Biochemist: The target is a bacterial PqqD family protein: MKKSEVEKSKINLLDLIPVRNIKWEKKEDGLIILFKPKFEHAFFKKYVLPRLKKPYYKIKLDHVGSFTWELCDGSLRVKEVAKNLKDKFGEDVEPLYDRLALFLKSLEKTHLIFYKRQNK

The starting binder is a nanobody: QLQLQESGPGLVKPSETLSLTCTVSGGSIDLLYDLWGWIRQPPGKGLEWIGHIQDGGSTEYNPSLENRVTISVDTSKNQFSLKLSSVTAADTAVYYCARTSLEEPWSDHRGQGTLVTVSS

Structure prediction before any mutation:
Amino acid sequence: MKKSEVEKSKINLLDLIPVRNIKWEKKEDGLIILFKPKFEHAFFKKYVLPRLKKPYYKIKLDHVGSFTWELCDGSLRVKEVAKNLKDKFGEDVEPLYDRLALFLKSLEKTHLIFYKRQNK
Amino acid sequence: QLQLQESGPGLVKPSETLSLTCTVSGGSIDLLYDLWGWIRQPPGKGLEWIGHIQDGGSTEYNPSLENRVTISVDTSKNQFSLKLSSVTAADTAVYYCARTSLEEPWSDHRGQGTLVTVSS
């Protein structure tokens, strides 16, 4: 039961196409910084956020996270992202699918990415 | 810099509730991006995920334990906790609290662990 649901979920994820959904920049050291606004509700975003000294959270991704983030450009399915991760980092990204799924789920739940529909 | 420390009774009687607290120092509990949770290792066995809390207080529990587990957070004390009810000898294990950050998605920060023995 639980095993079947996990397998089904991972299969569905592998065919999704992640797309970056937040302001970000790449630093000279190759690492990515994400800029997540502190408020997402329209009222607070319009009236409160501009009055803050630091209107966003800076999220500094490590090398593996940064590499993954750059691949989330809307051109690759998650299974292709996984292949690129394995090719680049080898055993350092194991257990690959569990960790990638967790990372992408965290990004999607916090609205840093979204998934576009599978073609056709 | 971030440190997690488990505390609570090392001995719990069968049928009672196991209760542990994780005190976080060197950083704040942030429920927006990070996973804050509990893992255990029974003697001679591998690590078993118990559950975590994230994203505005949302919890996720290991299905095999979910009817006995409660994880909660007190941000004012910078602590989070585990309650596992109706314990048996099978719940004897080293219990670890842990954080997985969005910034280092392939890494976990864990406490030293605390042994909890369930015995008459």
């Amino acid at each position: 039961m639980k095993k079947s649901e996990v397998e089904k979920s991972k299969i569905n994820l592998l065919d999704l196409i992640p797309v970056r959904n937040i302001k970000w920049e790449k630093k000279e050291d190759g690492l990515i910084i994400l800029f997540k606004p502190k408020f997402e509700h329209a009222f607070f975003k319009k009236y409160v956020l501009p009055r803050l000294k630091k209107p966003y959270y800076k999220i500094k991704l490590d090398h593996v996270g940064s590499f993954t983030w750059e691949l989330c450009d809307g051109s690759l399915r998650v299974k292709e992202v996984a292949k690129n991760l394995k090719d680049k980092f080898g055993e350092d990204v194991e257990p690959l699918y569990d960790r990638l799924a967790l990372f992408l789920k965290s990004l999607e739940k916090t609205h840093l990415i979204f998934y576009k529909r599978q073609n056709k | 810099q971030l440190q997690l420390q488990e505390s609570g009774p090392g001995l719990v009687k069968p049928s009672e509730t196991l209760s542990l607290t994780c005190t976080v120092s060197g950083g704040s509990i942030d429920l927006l991006y990070d996973l804050w949770g509990w893992i255990r290792q029974p003697p001679g066995k591998g690590l078993e995920w118990i559950g975590h809390i994230q994203d505005g207080g949302s919890t996720e529990y290991n299905p095999s334990l979910e009817n006995r587990v409660t994880i909660s957070v007190d941000t004012s004390k910078n602590q989070f906790s585990l309650k596992l009810s109706s314990v048996t000898a099978a719940d004897t294990a080293v219990y670890y609290c842990a954080r997985t950050s969005l910034e280092e998605p392939w890494s976990d920060h864990r406490g030293q662990g605390t042994l909890v023995t369930v015995s008459s």

Where do they meet?

Structural biologist: The binder's CDR3 covers a hydrophobic patch around target Ile59, Val64 and Phe103, bordered by Asp62, Arg99, Lys105 and Lys109. Numbering is sequential along each chain, not by an antibody scheme. All structures and binding effects here come from computation rather than measurement.

Biochemist: The first step is L102F+S107T. Binder Leu102 rests against target Ile59, Phe103 and Leu107, while Ser107 grazes target Arg99. Is binding lost?

Structural biologist: Yes, predicted binding declines sharply, and no reliable pose emerges. Phenylalanine may crowd leucine's niche, though either mutation could be responsible. The start remains the parent, the design we build on.

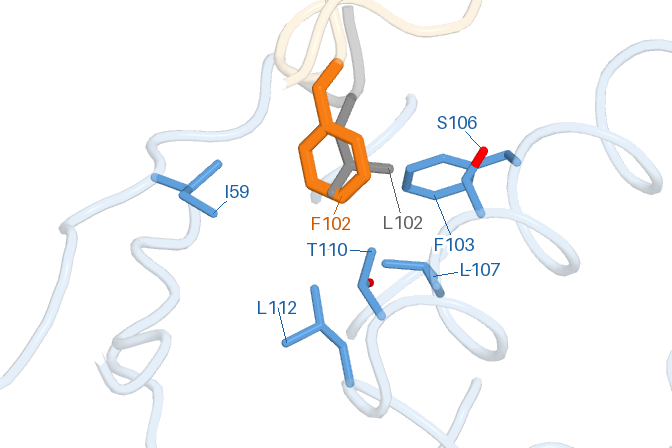
L102F near target Ile59, Phe103 and Leu107, with the old side chain gray, the new orange and target residues blue. Throughout, dashed lines are the polar contacts of just the one model drawn; the text goes by what most predictions agree on, which may be fewer bonds.

Biochemist: Binder Gln54 skims target Lys109, and Asp108 forms a salt bridge with target Arg99. If I ordered Q54F+D108E, should I expect better or worse binding?

Structural biologist: Better; predicted binding improves, and this becomes the parent. Phe54 lies against target Lys109 and Thr110, and Glu108 keeps the bridge. Added nonpolar contact may help, but the two mutations' shares are unresolved.

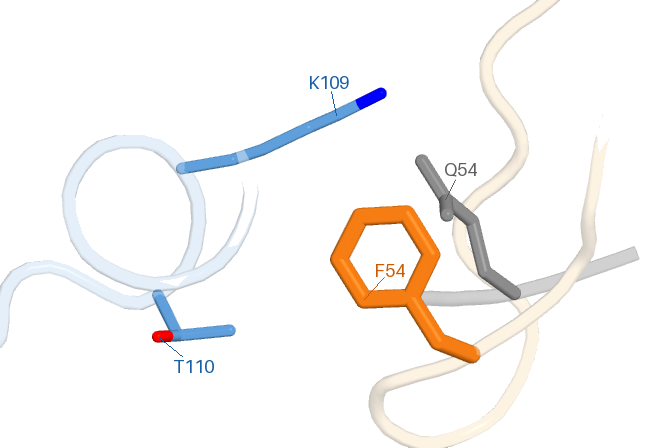
Q54F beside target Lys109 and Thr110.

Biochemist: Binder Ser107 still only brushes target Arg99. Would S107Y tighten or loosen the grip?

Structural biologist: Loosen it greatly, by prediction, so the parent stays. Tyr107 finds no stable partner, and binder Tyr33 and Glu103 lose hydrogen bonds to the target backbone. The ring might disturb the loop, but the contacts don't show how.

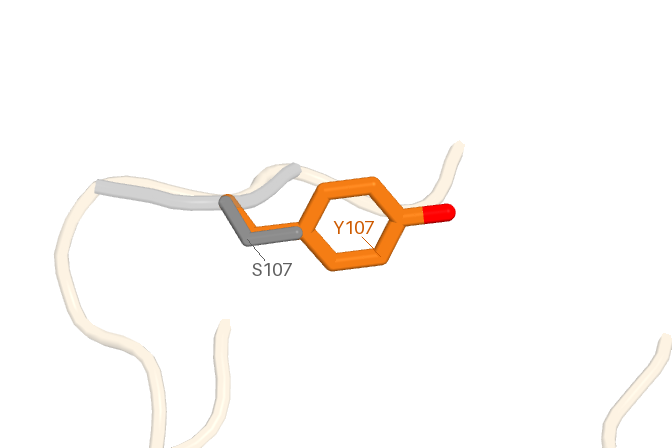
S107Y, with no target residue close enough to draw.

Biochemist: E103L+S107P replaces that serine and binder Glu103, which contacts target Ile59 and hydrogen-bonds to the backbone of target Lys60 and Asp62. Keep it or drop it?

Structural biologist: Drop it; modelled binding suffers badly, with no dependable pose. Leucine's side chain cannot hydrogen-bond and proline restricts the backbone, so either could unsettle CDR3.

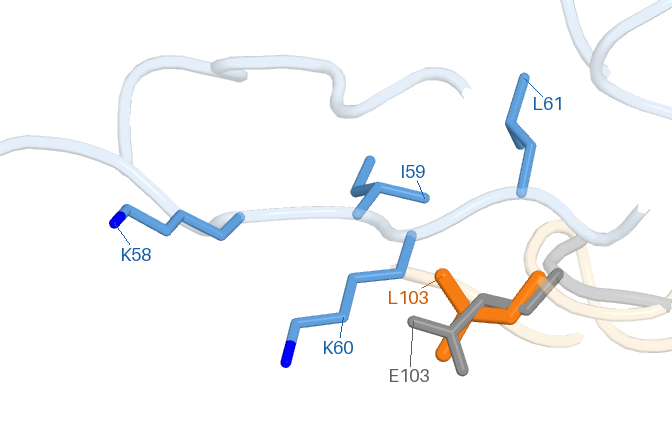
E103L alongside target Lys58, Ile59, Lys60 and Leu61.

Biochemist: Binder Tyr33 touches target Ile59 and hydrogen-bonds to the backbone of target Lys58; binder Leu35 meets the target's Leu102. Up, down or flat for Y33I+L35V?

Structural biologist: Up, in the prediction, and both carry forward. Ile33 keeps the Ile59 contact without the hydrogen bond, and Val35 hardly reaches the target. Binder Phe54 now meets target Leu102, and binder Leu102 regains target Leu107, so smaller side chains may let neighbors settle closer.

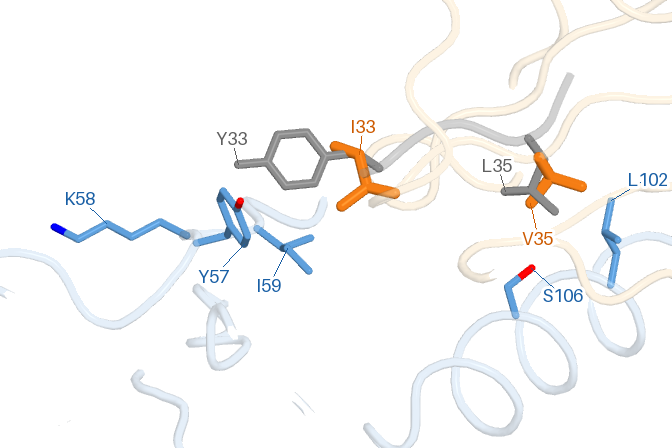
Y33I+L35V with target Tyr57, Lys58, Ile59, Leu102 and Ser106.

Biochemist: Binder Asp55 makes a salt bridge to target Lys36 and leans on target Thr110. Is binding lost with D55S?

Structural biologist: No, predicted binding rises, giving a new parent. Ser55 has no bridge and scarcely meets Thr110, so the contacts don't explain the gain. Perhaps stripping water from aspartate costs more than the bridge repays.

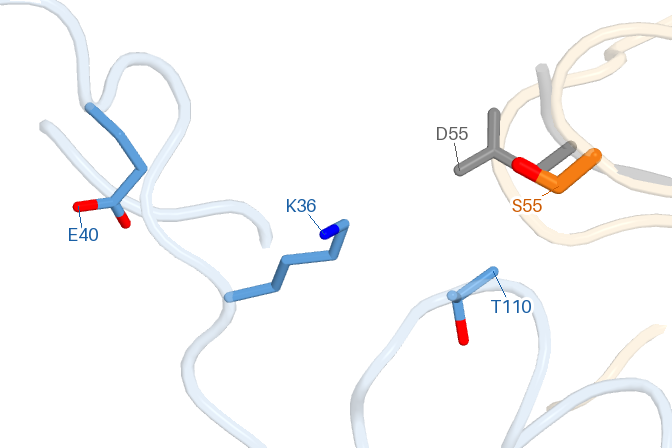
D55S near target Lys36, Glu40 and Thr110.

Biochemist: I'm weighing an order for H52L+E103W. Binder His52 sits against target Leu102, and Glu103 holds the target backbone. Better or worse than the parent?

Structural biologist: Far worse; computed binding drops and no trustworthy pose remains, so we keep the parent. Tryptophan may be too bulky for glutamate's place, though losing histidine could also matter.

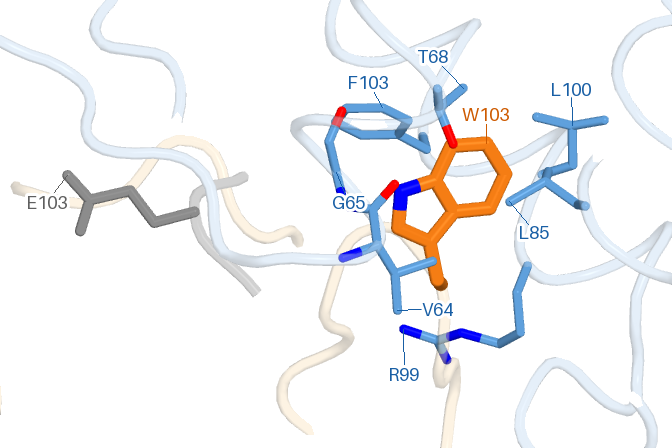
E103W laid onto the parent's pose, with target residues including Val64, Arg99 and Phe103.

Biochemist: Would S107R, at the binder serine just within reach of target Arg99, tighten or loosen the grip?

Structural biologist: Neither, the prediction suggests, and the parent stands. Arg107 makes the same marginal contact. Its flexible, charged chain may stay in water, so size alone seems not to explain tyrosine's effect.

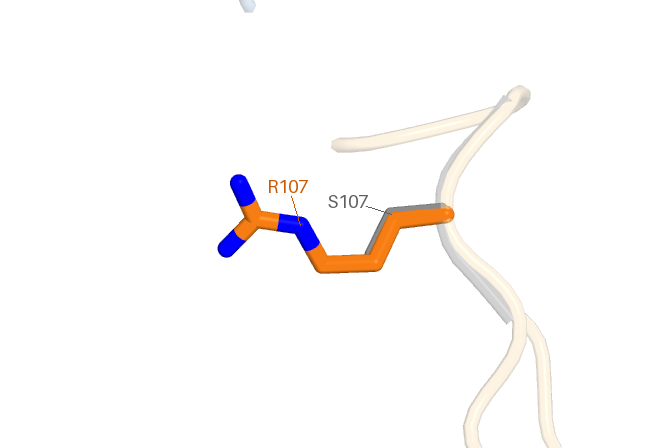
S107R, with no target residue near enough to show.

Biochemist: Binder Glu60 pairs with target Lys105 and Lys109. Binder Pro105 nestles against target Gly65 and Phe103, its backbone hydrogen-bonding to Arg99. Would you keep E60W+P105T?

Structural biologist: Drop it; predicted binding suffers heavily. Trp60 touches Lys105, but both salt bridges vanish. Thr105 keeps the packing and adds hydrogen bonds to target Asp62 and Gly65. These apparently cannot offset losing the charge, proline's rigidity, or both.

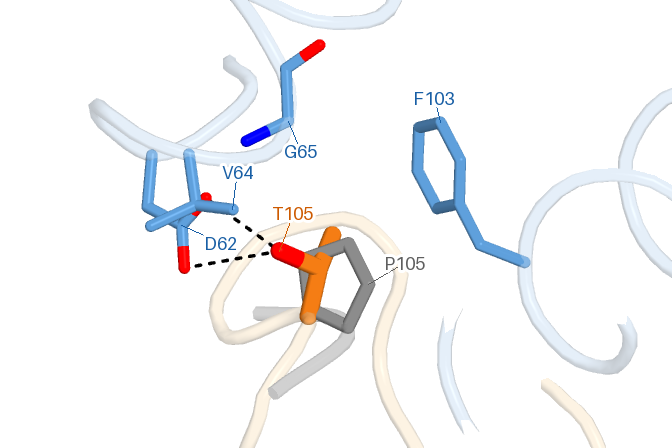
P105T among target Asp62, Val64, Gly65 and Phe103.

Biochemist: E60D+E104S shortens that lysine-bridging glutamate and binder Glu104, which lies against target Asp62. Up, down or flat?

Structural biologist: Flat, as computed, so neither carries forward. Asp60 bridges only to target Lys105, and Ser104 largely lets go of Asp62. One bridge may suffice, or removing an acid beside Asp62 may compensate.

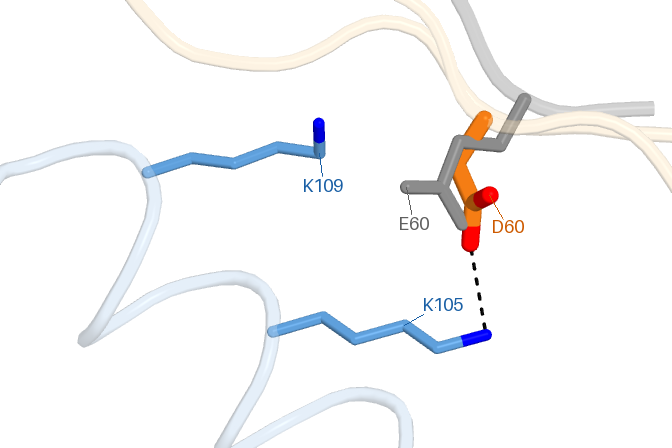
E60D with target Lys105 and Lys109.

Biochemist: Is binding lost with E104Q alone, at that same contact with target Asp62?

Structural biologist: No, it's predicted to be preserved, and the parent is unchanged. Gln104 keeps the contact, suggesting that charge matters little here.

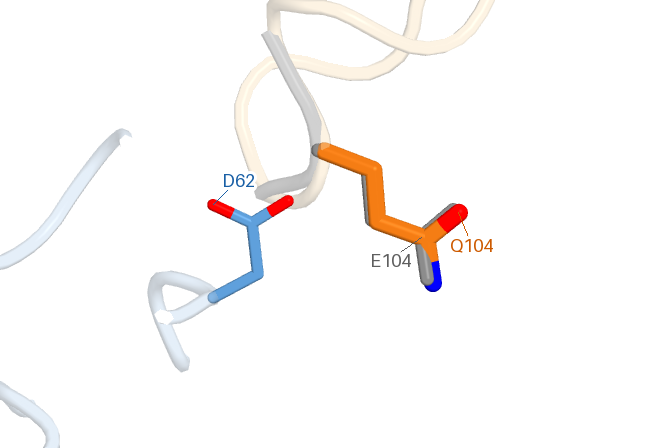
E104Q next to target Asp62.

Biochemist: Binder Leu32 touches target Tyr57, and Thr100 hydrogen-bonds to target Arg99. Would L32Y+T100Q be a better or worse binder to order?

Structural biologist: Worse; expected binding drops, so the parent stays. Tyr32 keeps Tyr57 and adds hydrogen bonds to target Lys36 and the Lys38 backbone, while Gln100 trades Arg99 for target Leu102. The lost bond may outweigh the additions, but neither mutation is isolated.

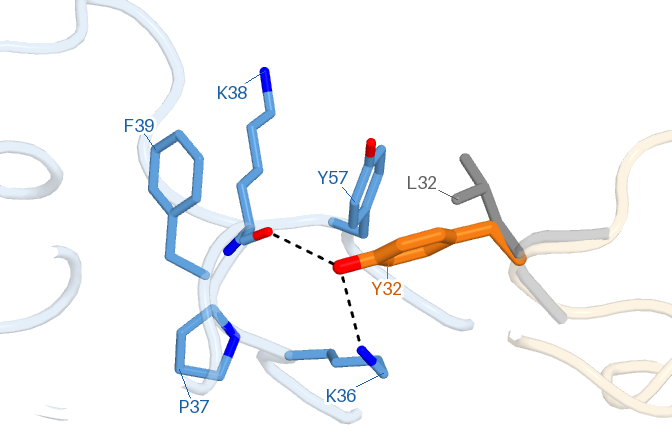
L32Y near target Lys36, Lys38 and Tyr57.

Biochemist: Binder Phe54 fits among target Leu102, Lys105, Ser106 and Lys109. Would F54Y tighten or loosen the grip?

Structural biologist: Loosen it, as modelled, so phenylalanine stays. Tyr54 retains only Ser106 and Lys109, and binder Glu60 loses its Lys109 bridge. The added hydroxyl probably shifts the ring out of a snug fit.

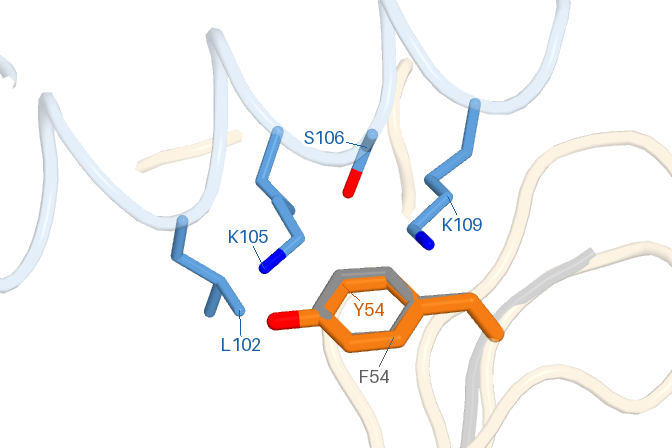
F54Y amid target Leu102, Lys105, Ser106 and Lys109.

Biochemist: Binder Leu102 contacts target Ile59, Phe103, Ser106 and Leu107, with binder Pro105 against target Gly65 and Phe103. Keep or drop L102W+P105Y?

Structural biologist: Drop it; predicted binding falls steeply, leaving no credible pose. Two large rings likely overfill this closely fitted region, though one might be enough.

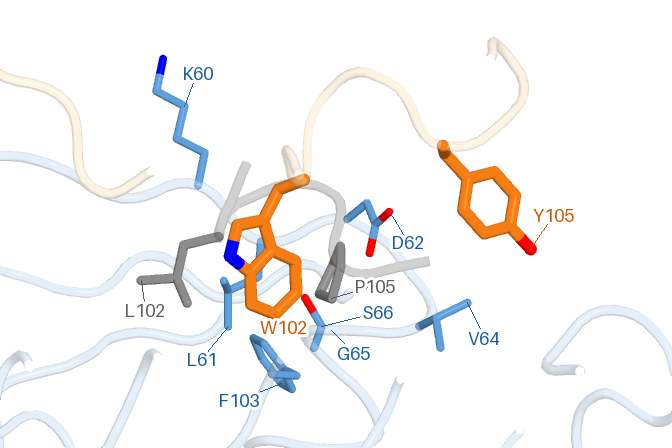
L102W+P105Y laid onto the parent's pose, near target Asp62, Gly65 and Phe103.

Biochemist: E103G removes the binder side chain that lies along target Ile59 and Lys60 and bonds to the latter's backbone. Up, down or flat?

Structural biologist: Far down, by prediction; the parent holds. Gly103 keeps only the backbone bond to target Asp62, and binder Glu60 loses target Lys109. Glutamate's side chain probably anchors the loop, and glycine may also make it floppier.

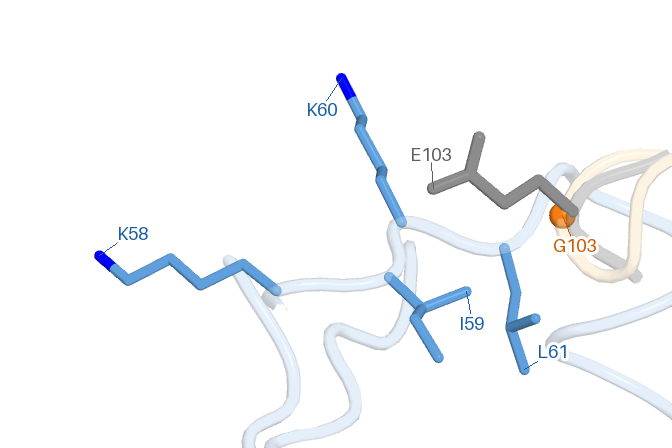
E103G beside target Lys58, Ile59, Lys60 and Leu61.

Biochemist: Binder Ser55 grazes target Thr110, and binder Leu102 fills its niche between target Ile59, Phe103, Ser106 and Leu107. Is binding lost with S55D+L102V?

Structural biologist: Yes, computed binding declines. Asp55 presses on Thr110 without recovering its salt bridge, and Val102 reaches only Phe103. Valine seems too short, but undoing the favorable D55S could also account for the decline.

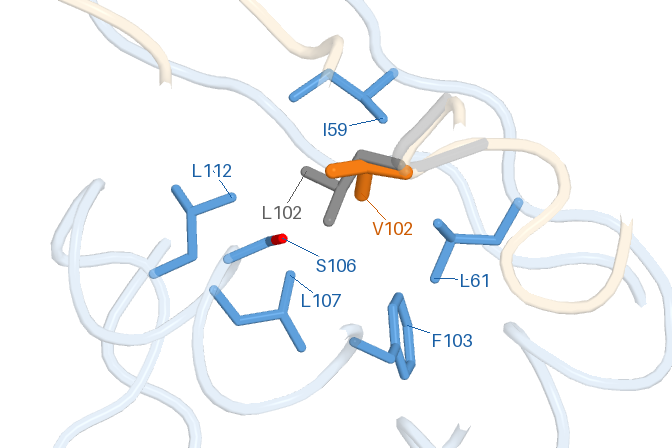
L102V with target Ile59, Phe103, Ser106 and Leu107.

Biochemist: Which design comes out best?

Structural biologist: The current parent, Y33I+L35V+Q54F+D55S+D108E, which has a confidently modelled interface and is predicted to bind far better than the start: QLQLQESGPGLVKPSETLSLTCTVSGGSIDLLIDVWGWIRQPPGKGLEWIGHIFSGGSTEYNPSLENRVTISVDTSKNQFSLKLSSVTAADTAVYYCARTSLEEPWSEHRGQGTLVTVSS

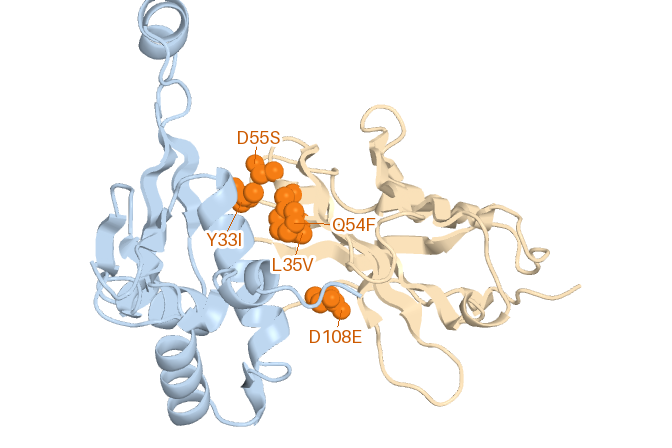
The final complex, target pale blue and binder pale orange, with side chains that differ from the start as orange spheres.

Biochemist: So what does this target want from a binder?

Structural biologist: The predictions favor a closely fitted CDR3: Leu102 and Pro105 on the hydrophobic patch, Glu103 bonded to the target backbone, and Trp106, never varied here, making broad nonpolar contact. Around that core they favor binder Phe54 over tyrosine, Ser55 over aspartate, and the smaller pair Ile33 and Val35. Acids at binder 60 and 108, along with Thr100, meet the target's basic residues. Binder 104 tolerates neutral polar side chains, and 107 accepts arginine but not tyrosine. The predictions argue against removing Glu103's side chain and, from paired mutations only, against large rings at binder 102, 103 or 105.